# Antibody variants against a Bacillota DNA-binding protein

The target is a DNA-binding protein from Bacillota, or possibly one domain of it: MGYMTANQASKKWNISQRRVQILCSENRIKGTFKLGEAWAIPENAEKPEDNRKVKKQNENKSKRH

The starting antibody Fv, with each chain numbered sequentially, is: VH: QVQLVQSGAEVKKPGSSVKVSCKASGYTFTRHFMNWVRQAPGQGLEYLGIIDPKVGYINYNEKFKGRVTITADKSTSTAYMELSSLRSEDTAVYYCARDGDSSPSPDNAILVWGQGTMVTVSS VL: DVVMTQSPLSLPVTLGQPASISCRSSQSLLFSDGDNLLYWFQQRPGQSPRRLIYQASNRDSGVPDRFSGSGSGTDFTLKISRVEAEDVGVYYCMQSLVYPDTFGQGTKLEIK

Predicted complex (target, then binder):
């Protein structure tokens, strides 16, 4: 299995490297592990769900009252 | 109250090394990333690198890779930055700076700054 | 590296008048969820920097409401609606989308 760096994942998913580091630290990217000082992220890993989309959908549901 | 207290001013000769400490208090040290930034006299801000003290993940600005070493000691809640092979152009104030809270905004960047440590490199 | 360009670099302002500082990035700072990863810092004489604005337009806690940030993509503005004596200092924009973080050159605000 091939692996990518946090910088490569950041570019692939168009999110900040800080966000990738947080996702790795919180175990939100399946198959990711720390290799020395860096994260090894599976190249086929899916971008984690955007919590803002979930919050926006819930707000729309509450408006139907 | 969140505080970052840095070690005192240093005067160094070219070719030597300096190690600046940054003692954190008022928060859980391992829950926030720590950054290092410098400012030469009368000049702007320049980024050095970042550490995740929970797991020891580090990323260096490529400009300084090979000369800068960033570390953290969880038992003392203290971050360190060491710069080797000092040159006169390394004369600057060195800051540690903590990121803001990562939840609910995971892209929160530098928020809390230390008082700065003046490093003077002269022969 | 992303180049951050501020204008003006020197900004003399009369007390009580508005001030406006421009920041341009060499590439878009708008990332996939719609946020612009652009930050504003104030550095008063002899002090450490203080963050004023995060993600282009949000004021940090304790920052007076006379400070506001706006812009998207590559063009950003910091405005002070009525300059006070305590606002003297250097203002920096910073981007954090593309590593390493990079700063603008700074804008020195002075009372004339």
């Amino acid at each position: 299995m091939g692996y990518m760096t946090a910088n490569q994942a950041s570019k692939k998913w168009n999110i900040s490297q800080r966000r990738v580091q947080i996702l790795c630290s919180e175990n939100r990217i399946k198959g990711t592990f720390k290799l020395g000082e860096a994260w090894a992220i599976p190249e086929n890993a899916e971008k984690p769900e955007d919590n803002r989309k979930v919050k926006k959908q819930n707000e729309n549901k509450s408006k139907r009252h | 109250q969140v505080q970052l207290v840095q070690s005192g001013a240093e005067v160094k000769k070219p070719g030597s090394s300096v190690k600046v400490s940054c003692k954190a208090s008022g928060y859980t040290f391992t829950r926030h990333f720590m950054n290092w930034v410098r400012q030469a006299p009368g000049q702007g801000l320049e980024y050095l690198g970042i550490i995740d003290p929970k797991v020891g993940y580090i990323n260096y600005n490529e400009k300084f890779k090979g000369r800068v070493t960033i570390t953290a000691d969880k038992s003392t809640s203290t971050a360190y930055m060491e710069l080797s092979s000092l040159r006169s152009e390394d004369t600057a104030v060195y800051y540690c700076a903590r990121d803001g809270d990562s939840s609910p905004s995971p892209d929160n960047a530098i928020l809390v700054w230390g008082q700065g440590t003046m490093v003077t490199v002269s022969s | 590296d992303v180049v951050m360009t501020q204008s003006p670099l020197s900004l003399p302002v009369t007390l009580g008048q508005p001030a406006s500082i421009s920041c341009r990035s060499s590439q878009s700072l708008l990332f996939s969820d719609g946020d612009n990863l652009l930050y504003w810092f104030q550095q008063r004489p002899g002090q450490s920097p203080r963050r004023l604005i995060y993600q282009a337009s949000n004021r940090d806690s304790g920052v007076p409401d006379r400070f506001s940030g706006s812009g998207s993509g590559t063009d950003f503005t910091l405005k002070i609606s009525r300059v006070e004596a305590e606002d003297v200092g250097v203002y920096y924009c910073m981007q954090s989308l593309v590593y390493p973080d990079t700063f603008g050159q700074g804008t020195k605000l002075e009372i004339k």

All structures and binding changes described here come from computational modelling, and none has been measured.

## 1. Heavy G56Q + light V98D

The pair heavy G56Q + light V98D is predicted to strengthen binding relative to the starting design. In CDR-H2, the glutamine only grazes target K34 and E37, as the glycine does. In CDR-L3, the valine has no lasting contact with the target, whereas the aspartate just reaches target K11.

Attraction to that lysine is a plausible source of the gain, but the contact is marginal and neither mutation is tested alone. Both are carried forward, and this design becomes the baseline, the best design so far.

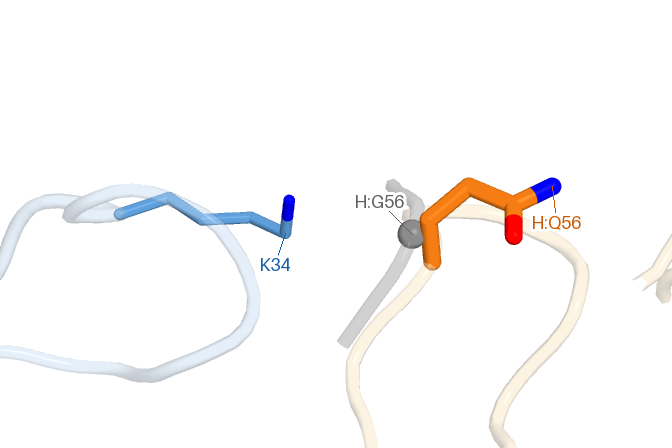
Heavy G56Q is shown beside target K34, with the old residue in gray, the new one in orange and the target in blue. Only one of the repeated predictions is pictured each time, with dashes for its possible hydrogen bonds; the discussion ignores those that don't recur across predictions.

## 2. Heavy Y57R

Heavy Y57R scores far below the baseline. The tyrosine, in CDR-H2, rests against target Q21, A38 and W39, and with arginine in its place the model finds no reliable arrangement of the complex. This patch probably suits a flat aromatic ring better than a flexible, charged chain. The tyrosine is kept.

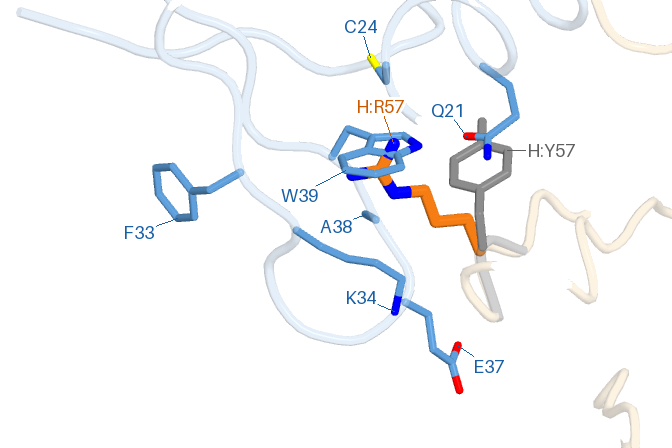
Heavy Y57R is laid onto the baseline pose among target residues including Q21, A38 and W39.

## 3. Light D101Q

Light D101Q is predicted to weaken binding. The CDR-L3 aspartate forms a salt bridge with target R18, while the glutamine variant cannot be placed on the target with confidence. An amide can still make hydrogen bonds but has no charge to offset an arginine, which suggests that polarity alone is not enough here. The baseline is unchanged.

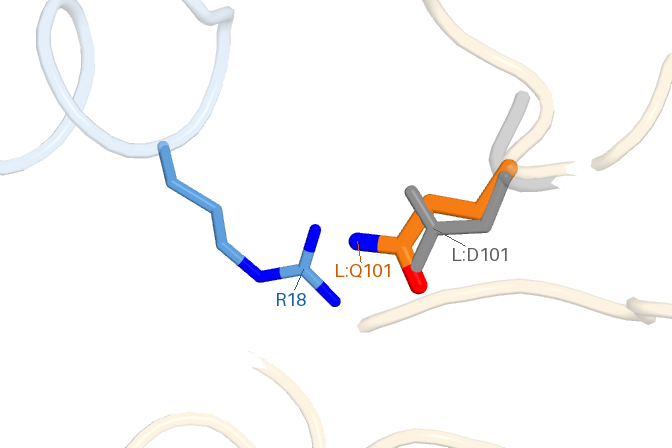
Light D101Q is superimposed on the baseline pose next to target R18.

## 4. Heavy I58D

With heavy I58D, the antibody is much less likely to bind, by the model, and the mutation is dropped. This CDR-H2 isoleucine lies against target E37, and their backbones share a hydrogen bond. The variant has no dependable pose. Aspartate could in principle keep the backbone bond, so the likelier costs are the loss of a nonpolar side chain and a negative charge placed near the glutamate.

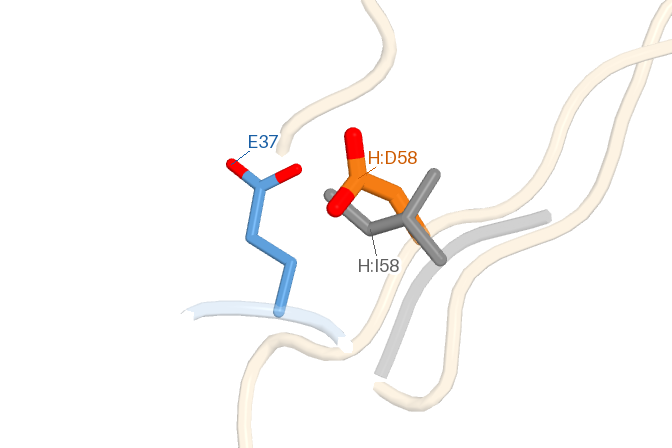
Heavy I58D appears with target E37, using the baseline pose.

## 5. Heavy D99Y + light D35S

Heavy D99Y + light D35S is predicted to be very harmful. In the baseline, heavy D99 of CDR-H3 sits against target R18 and forms a salt bridge with it, while light D35 of CDR-L1 pairs with target R52. Once both acids are gone, the model settles on no clear complex. Lost charge pairing and the bulk of the tyrosine may each contribute, but this design cannot separate them. Neither mutation is retained.

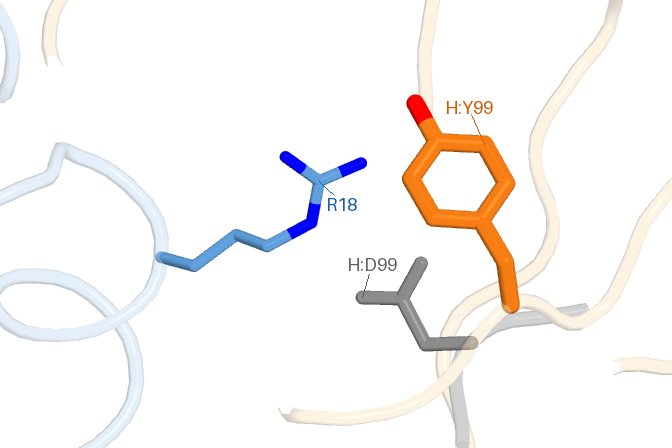
Heavy D99Y is overlaid on the baseline pose beside target R18.

## 6. Heavy D99S

On its own, heavy D99S is predicted to weaken binding greatly. Serine cannot reproduce the aspartate's salt bridge to target R18, and the position of the antibody becomes uncertain. Because serine is small and light D35 is intact, a large loss requires neither added bulk nor a second mutation. The missing carboxylate is the simplest explanation, and the aspartate stays.

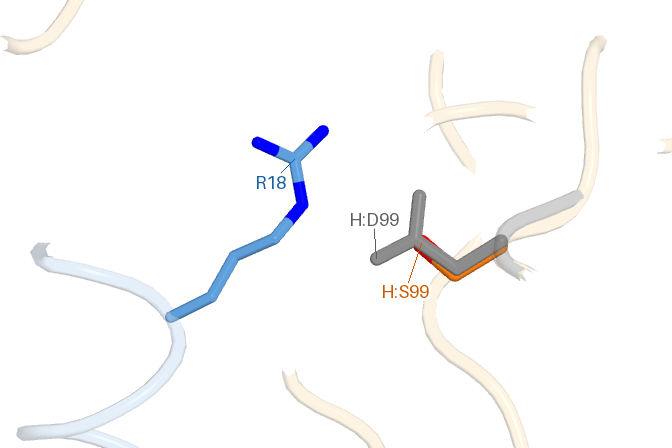
Heavy D99S and target R18 are drawn in the baseline pose.

## 7. Heavy I58R + light Y99G

The design carrying heavy I58R + light Y99G scores far below the baseline and is set aside. It replaces the isoleucine next to target E37 and removes the CDR-L3 ring that leans on target Q17. No trustworthy pose results. Arginine might be expected to suit a neighbouring glutamate, but any such benefit fails to rescue the pair. Either mutation could be responsible, since glycine both removes surface and makes a loop more flexible.

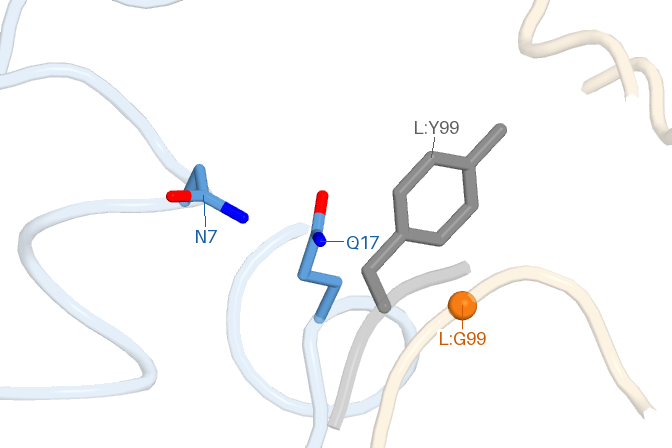
Light Y99G is shown with target N7 and Q17.

## 8. Heavy I110E

Heavy I110E makes the antibody far less likely to bind, by the model. The CDR-H3 isoleucine only brushes target R18, and the variant yields no convincing complex, so direct contacts do not explain the size of the loss. The isoleucine may support the loop in a way that a charged residue cannot. An extra acid near target R18 is evidently not an automatic gain, and the baseline stands.

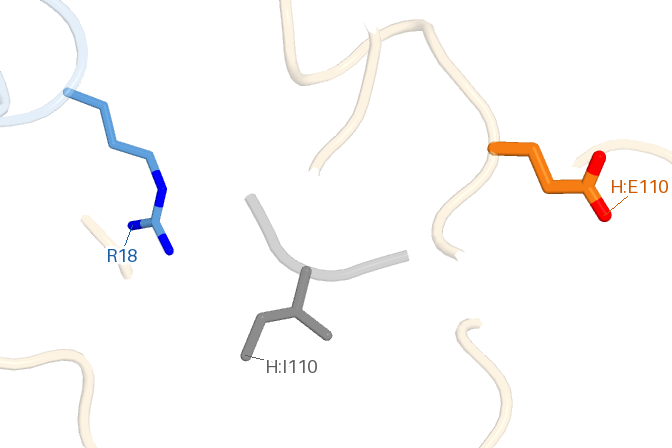
Heavy I110E is placed on the baseline pose near target R18.

## 9. Heavy D99W + light L97S

Together, heavy D99W + light L97S are predicted to weaken binding sharply, and both are discarded. Tryptophan puts a large neutral ring where the aspartate pairs with target R18. Serine shortens a CDR-L3 leucine that skims target I15, S16 and Q17. The model cannot position this variant reliably. The result for heavy D99S suggests that losing the acid could suffice, which leaves the effect of light L97S unknown.

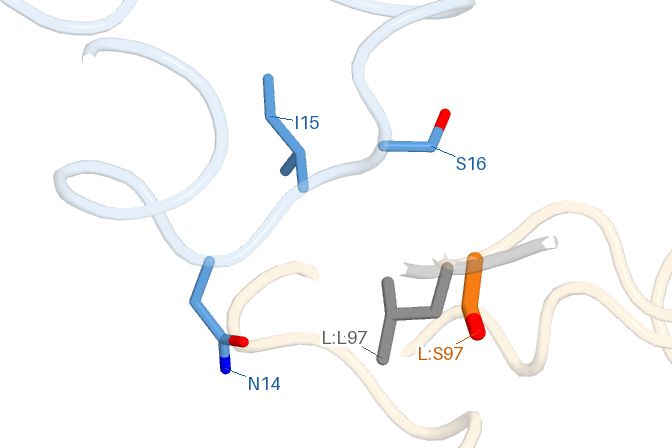
Light L97S is seen alongside target N14, I15 and S16.

## 10. Heavy A109L + light D98R

Heavy A109L + light D98R is predicted to be harmful. The antibody adopts a different pose, in which the CDR-H3 leucine still lies against target R18, as the alanine does in the baseline. At light position 98, the aspartate's faint contact with target K11 gives way to an arginine that rests on target I15 and comes close to target K47.

Repulsion from that lysine may outweigh the added packing, although the larger leucine could also be what shifts the antibody. The baseline keeps heavy A109 and light D98.

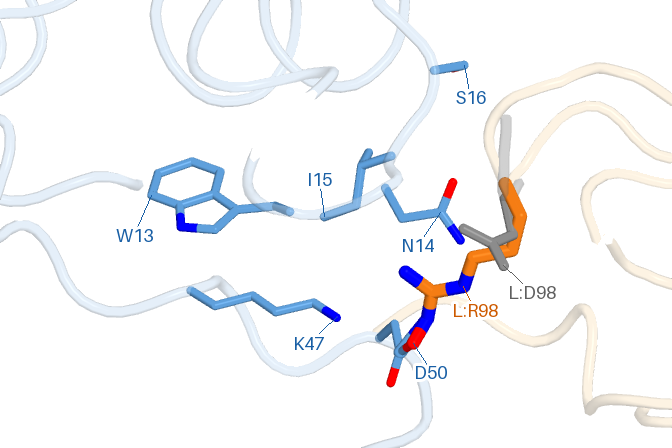
Light D98R is shown with the earlier binder laid onto the new pose, amid target residues including I15, K47 and D50.

## 11. Heavy Y57L

By the model, heavy Y57L is much less likely to bind than the baseline. Leucine offers a nonpolar substitute for the ring that meets target Q21, A38 and W39, yet no well-defined complex emerges. Since both arginine and leucine fare badly, the site appears to depend on something particular to tyrosine, perhaps its flat shape, its hydroxyl or both. The mutation is not adopted.

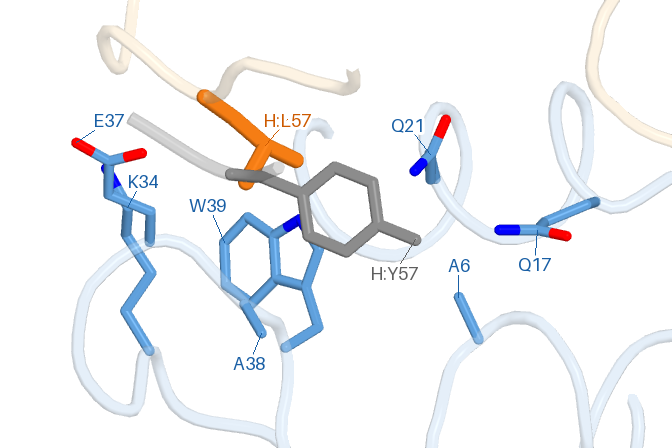
Heavy Y57L is drawn among target residues including Q17, Q21, A38 and W39.

## 12. Heavy D99E

Heavy D99E scores far below the baseline. Glutamate preserves the charge that the aspartate presents to target R18, but the model still loses confidence in the pose. The additional methylene may carry the carboxylate out of position or crowd its neighbours. Taken with the other substitutions here, this suggests that both charge and length matter. Aspartate again remains.

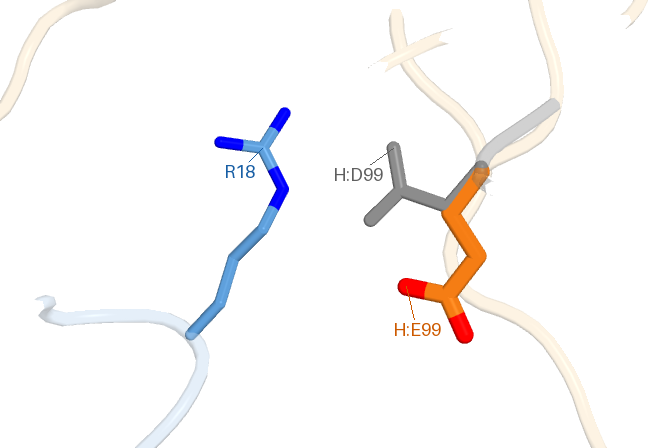
Heavy D99E is set onto the baseline pose with target R18.

## 13. Light S96Y

Light S96Y is predicted to be strongly harmful and is not kept. The CDR-L3 serine makes only glancing contact with target S16 and R18, and the tyrosine variant has no credible placement. Losing such slight contacts hardly accounts for the result. More probably, there is too little room for a ring so close to target R18 and the antibody residues around it.

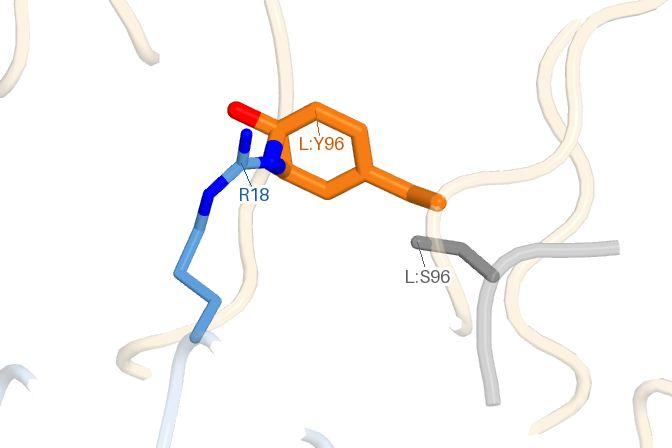
Light S96Y is pictured next to target R18.

## 14. Light Y99R

The single mutation light Y99R is predicted to weaken binding severely. The tyrosine's packing against target Q17 is part of the baseline interface, whereas with arginine the binding mode is unresolved. The ring may supply a shape that arginine cannot match, and a positive charge may be unwelcome on this basic surface. A need for the ring would also fit design 7. The tyrosine is retained.

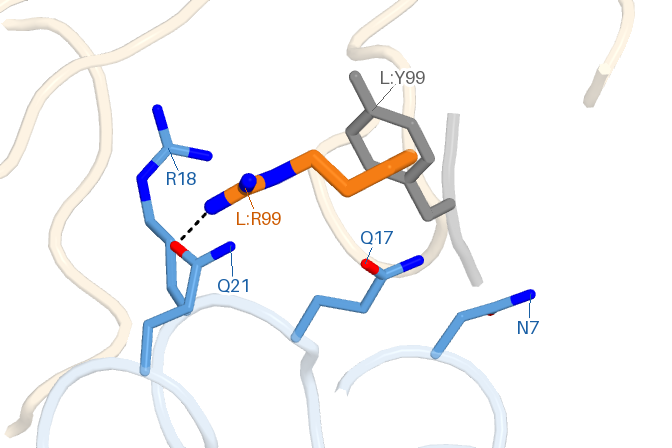
Light Y99R appears with target N7, Q17, R18 and Q21.

## 15. Heavy V55I

With heavy V55I, the design scores far below the baseline, so valine stays. This CDR-H2 residue hydrogen-bonds through its backbone to target K34 and nestles against K34 and W39. Isoleucine is only one carbon larger, yet it leaves the model without a firm pose. A tight steric fit is possible, but the contacts alone do not explain so large an effect.

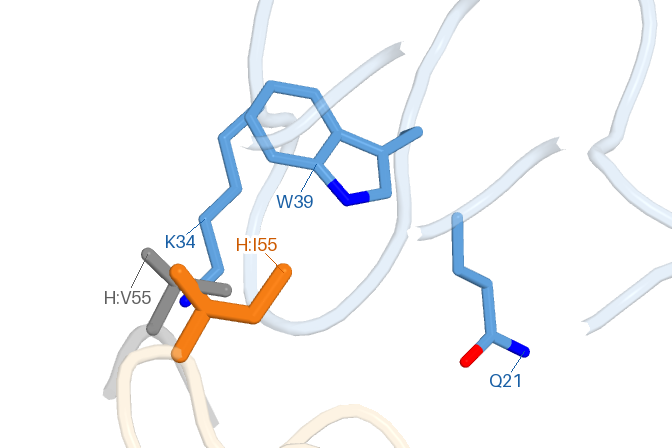
Heavy V55I is shown near target Q21, K34 and W39.

## 16. Heavy I50V + light Y99G

Heavy I50V + light Y99G is predicted to be highly harmful. The heavy mutation trims a CDR-H2 side chain that touches target R18, and the light mutation takes the ring away from target Q17. The resulting complex is too uncertain to interpret. Every design that replaces light Y99 fares very poorly, which casts suspicion on the glycine, although heavy I50V is never tested alone. Neither is carried forward.

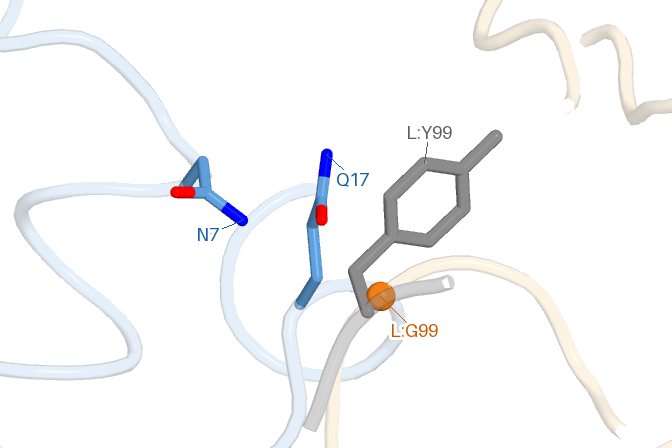
Target N7 and Q17 are drawn beside light Y99G.

## 17. Light F31D

Light F31D is predicted to strengthen binding greatly. The CDR-L1 phenylalanine lies against target N14 and I15, which the aspartate scarcely reaches, and the new contacts arise elsewhere in the loop. The backbone of light L30 gains a hydrogen bond to target N14, and light S32 gains one to the backbone of target W13. Light D33 forms a salt bridge with target K47 and gives up the one with R52. Farther away, heavy Y57 loses its contact with target A38.

Removing the bulky ring may let the loop settle into a better hydrogen-bonding position, and the added negative charge may suit the basic target. With no other substitution tried here, size and charge cannot be separated. The mutation is kept.

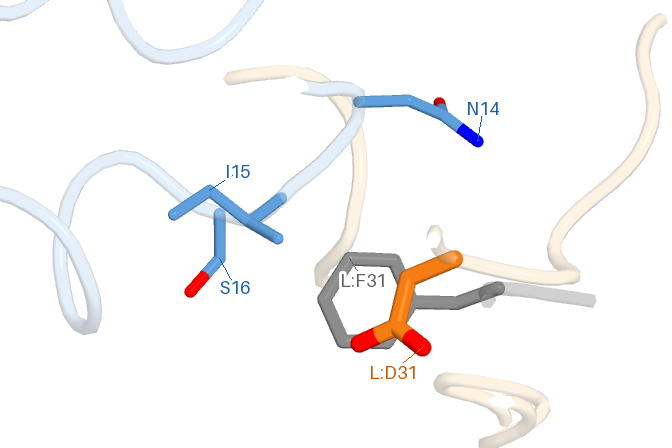
Light F31D is displayed with target N14, I15 and S16.

## The final design and what the predictions favor

The best design overall is design 17, which carries heavy G56Q + light F31D + light V98D. It scores far above the starting design, and its interface is predicted with moderate confidence.

Its sequence is: VH: QVQLVQSGAEVKKPGSSVKVSCKASGYTFTRHFMNWVRQAPGQGLEYLGIIDPKVQYINYNEKFKGRVTITADKSTSTAYMELSSLRSEDTAVYYCARDGDSSPSPDNAILVWGQGTMVTVSS VL: DVVMTQSPLSLPVTLGQPASISCRSSQSLLDSDGDNLLYWFQQRPGQSPRRLIYQASNRDSGVPDRFSGSGSGTDFTLKISRVEAEDVGVYYCMQSLDYPDTFGQGTKLEIK

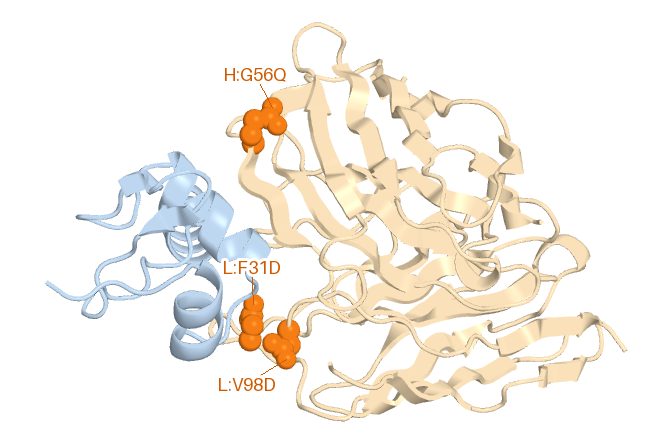
The whole final complex is shown with the target in pale blue, the binder in pale orange and the side chains that differ from the start as orange spheres.

The predictions favor a closely fitted, acidic site around target R18. Heavy D99 and light D101 form salt bridges with this arginine, heavy N35 hydrogen-bonds to it, and heavy F33 and I50 pack against it. Aspartate is preferred at both acidic positions, and at heavy 99 even glutamate is a poor substitute. Nearby, the model prefers a small serine at light 96 and a nonpolar isoleucine at heavy 110.

Beside this site, the predictions favor tyrosine at heavy 57, which rests on target Q21 and hydrogen-bonds to Q17, and at light 99, which lies against Q17. CDR-H2 also does best with valine at heavy 55, against target K34, and isoleucine at heavy 58.

In the light chain, short polar and acidic side chains suit the target's exposed backbone and basic residues. Aspartate at light 31 accompanies hydrogen bonds from its neighbours to target W13 and N14. Light D33, D35 and D98 pair with target K47, R52 and K11, respectively, although their separate contributions are untested.

The predictions argue against removing or lengthening the acids at target R18, replacing either tyrosine, enlarging heavy V55 or light S96, and introducing arginine at the positions tried. They also disfavor acids in place of heavy I58 or I110. Negative charge is favored where it can complement the target's lysines and arginines without displacing nonpolar packing.